# Stepwise mutation of a nanobody against a helix-turn-helix protein

The target was a helix-turn-helix domain-containing protein from Alphaproteobacteria.

Target sequence: MSTYLTQREAAEALRLSERTLERHRLTGTGPRFVKAGRRVLYRPADIEAWAEANTYASTSESKEVANG

Starting nanobody, numbered sequentially like the target: QVQLVESGGGSVQAGGSLRLSCAASGSDLKPILMGWFRQAPGKEREGVAALYPGLGSIYYANSVKGRFTVSLDNAKNTVYLQMNSLKPEDTALYYCAAADRWSRRRLRPEAYDYWGQGTQVTVSA

Folding the sequences together gives this model.
Amino acid sequence: MSTYLTQREAAEALRLSERTLERHRLTGTGPRFVKAGRRVLYRPADIEAWAEANTYASTSESKEVANG
Amino acid sequence: QVQLVESGGGSVQAGGSLRLSCAASGSDLKPILMGWFRQAPGKEREGVAALYPGLGSIYYANSVKGRFTVSLDNAKNTVYLQMNSLKPEDTALYYCAAADRWSRRRLRPEAYDYWGQGTQVTVSA
Repeated sequence: MSTYLTQREAAEALRLSERTLERHRLTGTGPRFVKAGRRVLYRPADIEAWAEANTYASTSESKEVANG
Repeated sequence: QVQLVESGGGSVQAGGSLRLSCAASGSDLKPILMGWFRQAPGKEREGVAALYPGLGSIYYANSVKGRFTVSLDNAKNTVYLQMNSLKPEDTALYYCAAADRWSRRRLRPEAYDYWGQGTQVTVSA
């Protein structure tokens, strides 16, 4: 039972490139993460919370949430 | 275009065990969300368990916690539902379901797009 995912595993689960996930981390717009020395790790629960919050029914809904 | 086929249903006495299987095919990508549901005659379809295969996260309905266990075999693209300490109240048609979305409502049928045909589980007193 894995308790943490690497950046590559997290990106694959989210269907994002690693570069995109890294950009989200650097801009503070991605899932919460844990630093273990030089490594960046993700908890499954933090990935799902972020992914669930970023699921929109339409472009209008996502735009409205971003402005609110 | 995910196709889901359940198997492993049958009849057992109360206190017994069964293991259901759900084989997924027809897509290069694993579903984001998978779930087990059941429907007894005259009742609404209800969530039993849900998982995010890419993360390994698993969620259970309160009525089955401690008795049912979900596992995943990535090599076979198959999800299992191990049902222990079965009760007559567990009698139902059991469905496997999948979706390509994330959902806080993961135990609700409305979160799912693809459904198997179901496999019958009957638990006698």

All structures and binding effects described here were predicted by computation, and none was measured experimentally.

## 1. G54V

The starting nanobody served as the template, the best design so far. Its G54, in CDR2, only grazed target L5 and A13. Mutation to valine left the predicted performance essentially unchanged, and the template was kept. V54 packed against target A13, so there was room for a small hydrophobic side chain, although it brought no evident benefit.

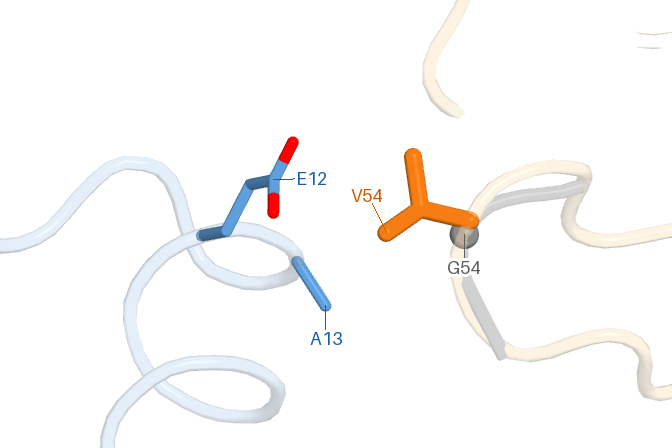
G54V beside target E12 and A13, with the old side chain in gray, the new one in orange and target residues in blue. Each close-up shows one of several predicted models, with close polar atoms joined by dashes; the text goes by what most predictions agree on, which may be fewer bonds.

## 2. I32P and Y52N

Binder I32, in CDR1, packed against target R15, while Y52, in CDR2, lay against target E48 and hydrogen-bonded to E52. This mutant underperformed severely in silico and was discarded. It could not be placed reliably on the target. Proline may have distorted CDR1, and asparagine offers neither the reach nor the ring of tyrosine, but the two effects could not be separated.

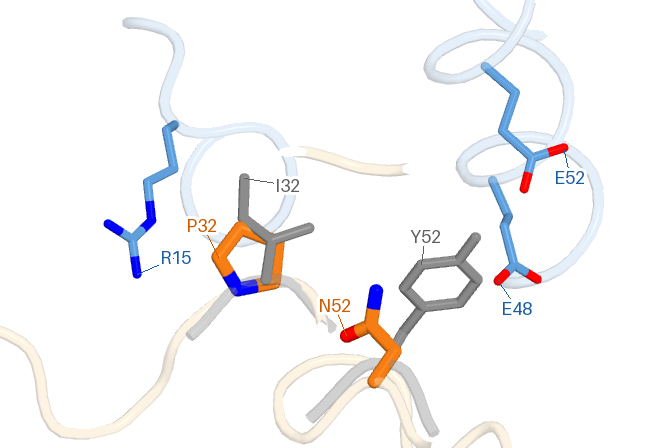
Y52N and I32P with target R15, E48 and E52.

## 3. K30F, S57G and D100W

The backbone of binder K30 (CDR1) hydrogen-bonded to target R15, and D100 (CDR3) formed a salt bridge with the same arginine. Binder S57 (CDR2) hydrogen-bonded to target E48. The predicted effect was strongly negative, and the template stood. No dependable binding mode emerged. Tryptophan cannot form a salt bridge and glycine has no hydroxyl, so lost polar contacts were a plausible cause, as was the added aromatic bulk.

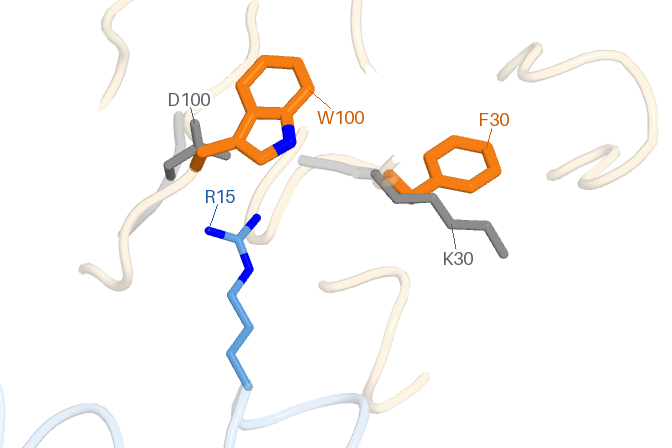
D100W and K30F near target R15, with the mutant superimposed on the template's pose.

## 4. W102Y

Binder W102, in CDR3, rested on target L14, E48, A51 and E52. With tyrosine in its place, the mutant matched the template in silico and was not adopted. Y102 still packed on A51 and E52, donated a hydrogen bond to the backbone of target A13, and used its own backbone to bond with target T55. These polar contacts appeared to offset the smaller ring's loss of packing.

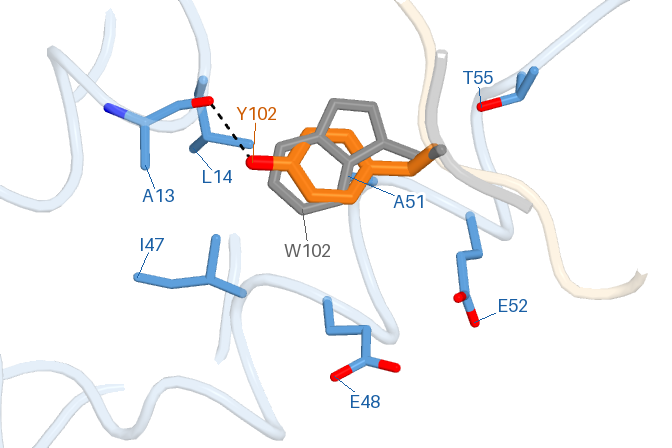
W102Y among target A13, L14, I47, E48, A51, E52 and T55.

## 5. K30Q, Y52G and L55Y

Binder K30 held target R15 through its backbone, and Y52 engaged target E48 and E52. Binder L55, in CDR2, sat against target A13, P44, I47 and E48. The combination fell far below the template in silico and was dropped. Its position on the target was uncertain. Glycine removed the whole side chain at 52, and tyrosine may have been too large for the leucine's site, though no mutation could be blamed individually.

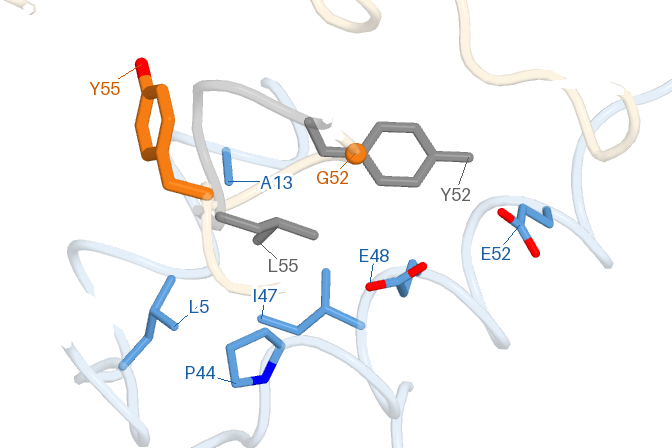
L55Y and Y52G with target L5, A13, P44, I47, E48 and E52, the mutant overlaid on the template's pose.

## 6. D28T, L29D and W102Y

In CDR1, binder D28 had no consistent contact with the target, and L29 only brushed target R15. W102 covered target L14, E48, A51 and E52. The predicted effect was neutral, so the template remained. Y102 again bonded to target A13 and T55, and packed on E48, A51 and E52. Neither T28 nor D29 engaged the target steadily: placing an acid near R15 was not enough to create a salt bridge.

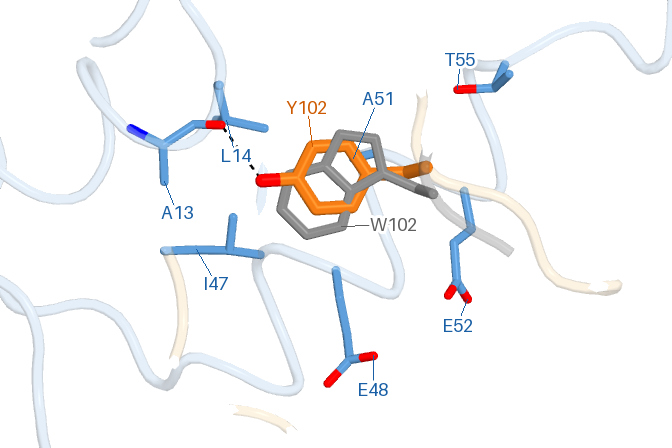
W102Y in this mutant, with target A13, L14, I47, E48, A51, E52 and T55.

## 7. G54M, I58K and W102R

Binder G54 lightly touched target L5 and A13, I58 (CDR2) made no lasting contact, and W102 packed on target L14, E48, A51 and E52. In silico, the mutant underperformed by a wide margin and was rejected. No trustworthy complex was obtained. Arginine might seem suited to the nearby glutamates, but it probably replaced an aromatic packing surface poorly. The other mutations may also have contributed.

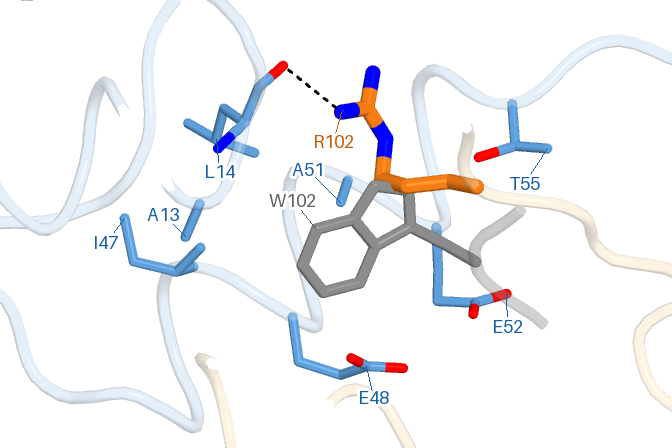
W102R with target A13, L14, I47, E48, A51, E52 and T55.

## 8. R104K

Binder R104, in CDR3, packed against target E52 and A53. Lysine made no appreciable difference to the prediction, and arginine was retained. K104 kept the contact with E52 but not that with A53. This suggested that a long, basic side chain sufficed and that the A53 contact was dispensable.

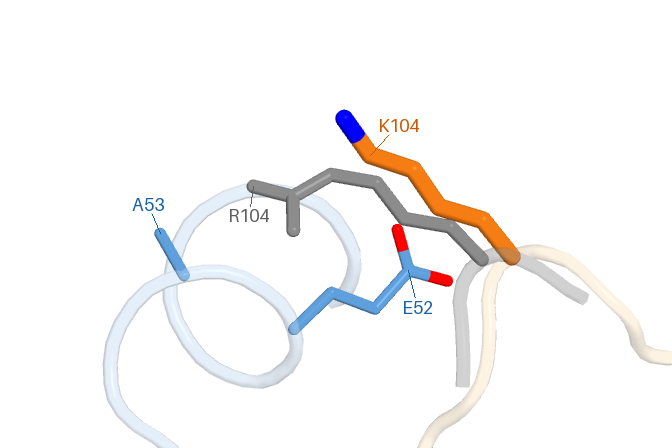
R104K next to target E52 and A53.

## 9. L29I, R104Y and R106W

Binder L29 was in marginal contact with target R15. In CDR3, R104 lay on target E52 and A53, and R106 formed salt bridges with E48 and E52. A large negative effect was predicted, leaving the template in place. The mutant found no convincing orientation. Removing positive charge opposite the glutamates seemed a likelier cause than the conservative mutation at 29.

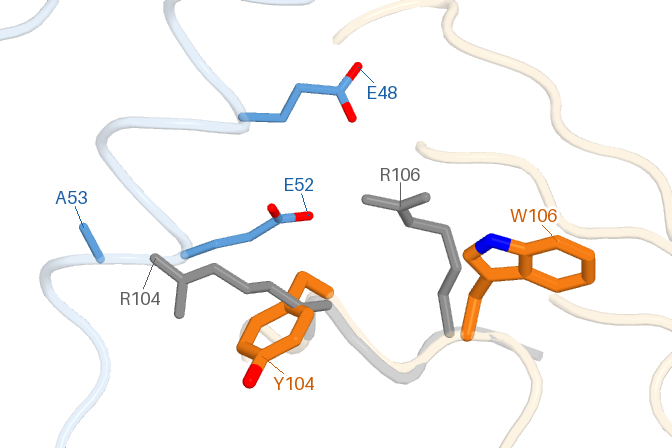
R104Y and R106W with target E48, E52 and A53, the mutant superimposed on the template's pose.

## 10. L29H, S57D and R104K

Binder L29 skimmed target R15, S57 hydrogen-bonded to target E48, and R104 packed on target E52 and A53. This mutant underperformed in silico and was set aside. Its contacts could not be assigned reliably. Because R104K alone had been neutral, suspicion fell on the other mutations, particularly S57D, which put a negative charge beside E48.

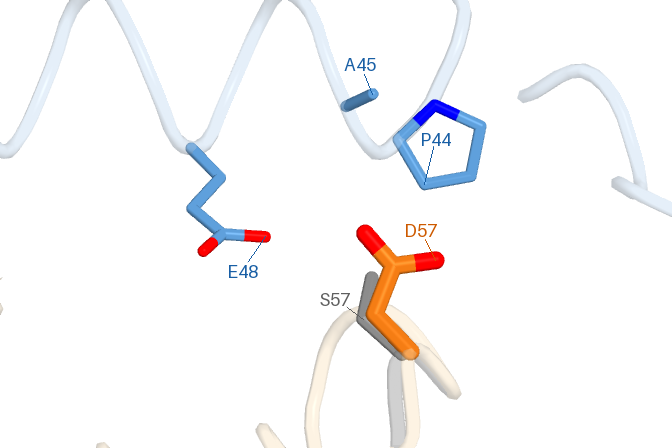
S57D near target P44, A45 and E48.

## 11. L29R, S57N and W102Y

These mutations replaced binder L29, at the edge of target R15; S57, bonded to target E48; and W102, which lay on target L14, E48, A51 and E52. The mutant outperformed the template in silico and replaced it, carrying all three mutations forward.

N57 kept the hydrogen bond to E48, added one to the backbone of target P44, and packed on that proline. Its neutral amide can donate hydrogen bonds, unlike the charged aspartate tried before. R29 packed against R15 despite their like charges, as arginines sometimes do. Y102 bonded to the backbone of target A13 and packed on E48 and A51. Since W102Y alone had been neutral, the gain probably involved position 29, position 57 or the combination.

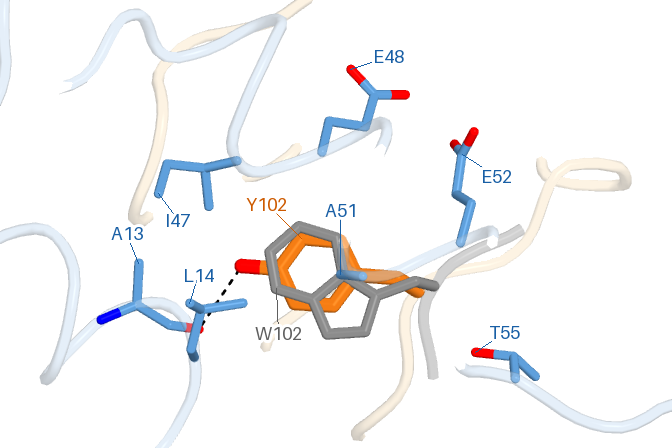
W102Y as modelled in this mutant, with target A13, L14, I47, E48, A51, E52 and T55.

## 12. Y59H and D100E

In the new template, binder Y59 (CDR2) packed on and hydrogen-bonded to target E48, while D100 packed on and formed a salt bridge with target R15. The predicted effect was positive, and both mutations entered the template. H59 reproduced the tyrosine's contacts. E100 kept the salt bridge without the packing, and binder Y102 no longer packed on E48. The longer acid or the smaller ring may have fitted better, but the contacts did not explain the gain.

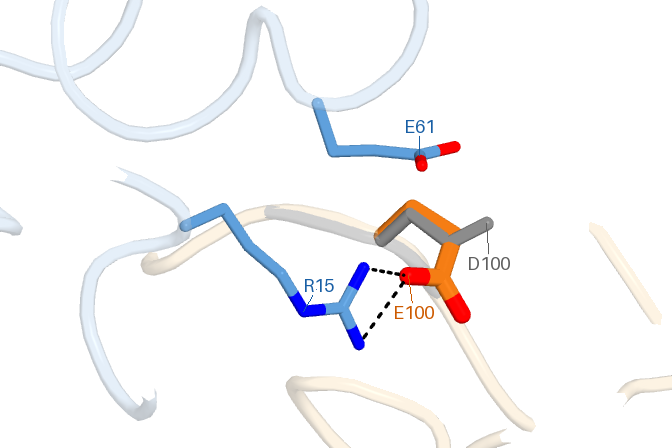
D100E with target R15 and E61, the previous binder overlaid on the new pose.

## 13. R29P, R104V and R106V

Binder R29 lay against target R15, R104 packed on target E52, and R106 paired with target E48 and E52. Replacing these arginines had a strongly negative predicted effect, and the mutant was abandoned. No credible pose remained. As with mutant 9, loss of the CDR3 charges was a likely cause, although proline may also have disturbed CDR1.

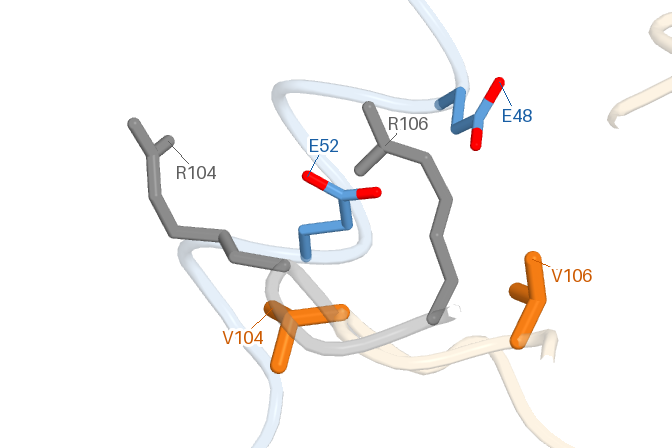
R104V and R106V opposite target E48 and E52.

## 14. G54S and Y102L

Binder G54 just reached target A13, while Y102 hydrogen-bonded to the A13 backbone and packed on target A51 and E52. The mutant badly underperformed the template in silico and was not kept. The nanobody shifted on the target, with L102 packing only on A51 and S54 grazing L5 and A13. Loss of the aromatic ring and its hydroxyl was the more probable explanation, though Y102L was not tested alone.

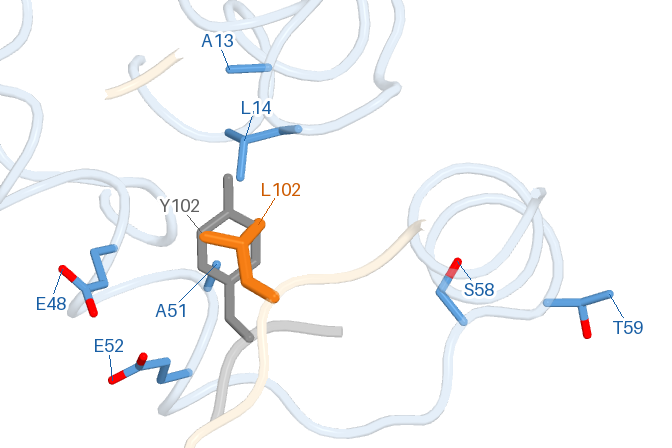
Y102L with target A13, L14, E48, A51, E52, S58 and T59.

## 15. G54L

Binder G54, still in faint contact with target A13, was mutated to leucine. The predicted effect was positive, and this mutant became the template. L54 packed on A13, presumably burying hydrophobic surface that glycine left uncovered. Valine had made the same contact without benefit, so leucine's longer reach or the intervening mutations may have mattered. The methionine and serine mutants had carried other mutations and could not settle the question.

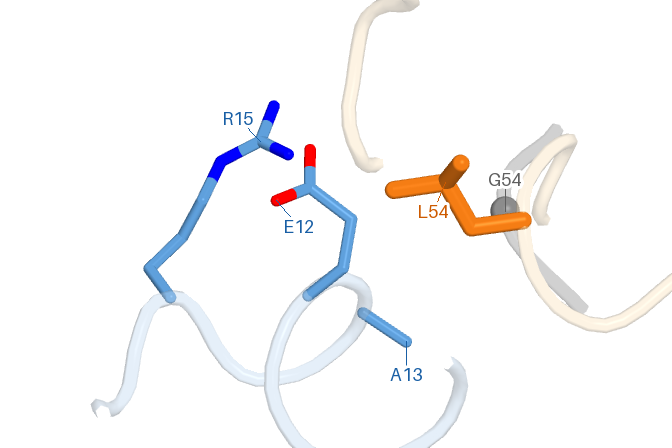
G54L beside target E12, A13 and R15.

## 16. P31I

Binder P31, in CDR1, made only slight contact with target R15. With isoleucine there, the mutant underperformed heavily in silico, and proline was retained. I31 was equally peripheral, but neighbouring contacts changed. Binder K30 lost its backbone hydrogen bond to R15, and R29 exchanged its side-chain packing for a backbone bond to that residue. Binder Y52 gained packing on target E52. The proline therefore seemed to act indirectly, by holding CDR1 in shape.

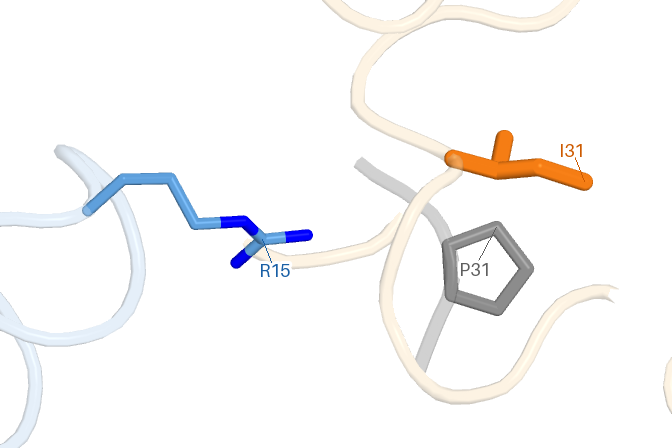
P31I near target R15.

## The best design and the target's preferences

Mutant 15 was the best design, combining L29R, G54L, S57N, Y59H, D100E and W102Y. It far outperformed the starting nanobody in silico, and its interface was predicted with confidence.

Final sequence: QVQLVESGGGSVQAGGSLRLSCAASGSDRKPILMGWFRQAPGKEREGVAALYPLLGNIHYANSVKGRFTVSLDNAKNTVYLQMNSLKPEDTALYYCAAAERYSRRRLRPEAYDYWGQGTQVTVSA

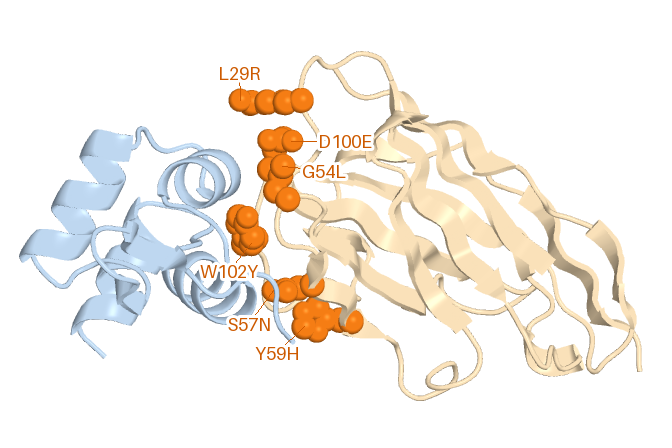
The final complex, with the target in pale blue, the binder in pale orange and side chains that differ from the start as orange spheres.

The predictions favored a binder that surrounded the target's helical glutamates, E48 and E52, with hydrogen-bond donors and positive charge. Binder Y52, N57 and H59 supplied the donors, R106 the salt bridges, and a long basic residue at 104 the packing on E52. The target's loop residue R15 was best met by an acid at binder position 100, packing from R29 and I32, and the backbone of K30, apparently positioned by P31.

For the nonpolar surface, the predictions favored leucine at binder 54 against target A13, leucine at 55 against I47 and E48, and an aromatic residue at 102 over A51 and E52, where tyrosine also bonded to the A13 backbone.

They disfavored replacing P31 with isoleucine, the only harmful mutation tested alone. Combined mutations also argued, less certainly, against uncharged residues at binder 104 and 106, an acid at 57, a small residue at 52, loss of the acid at 100, and a non-aromatic residue at 102.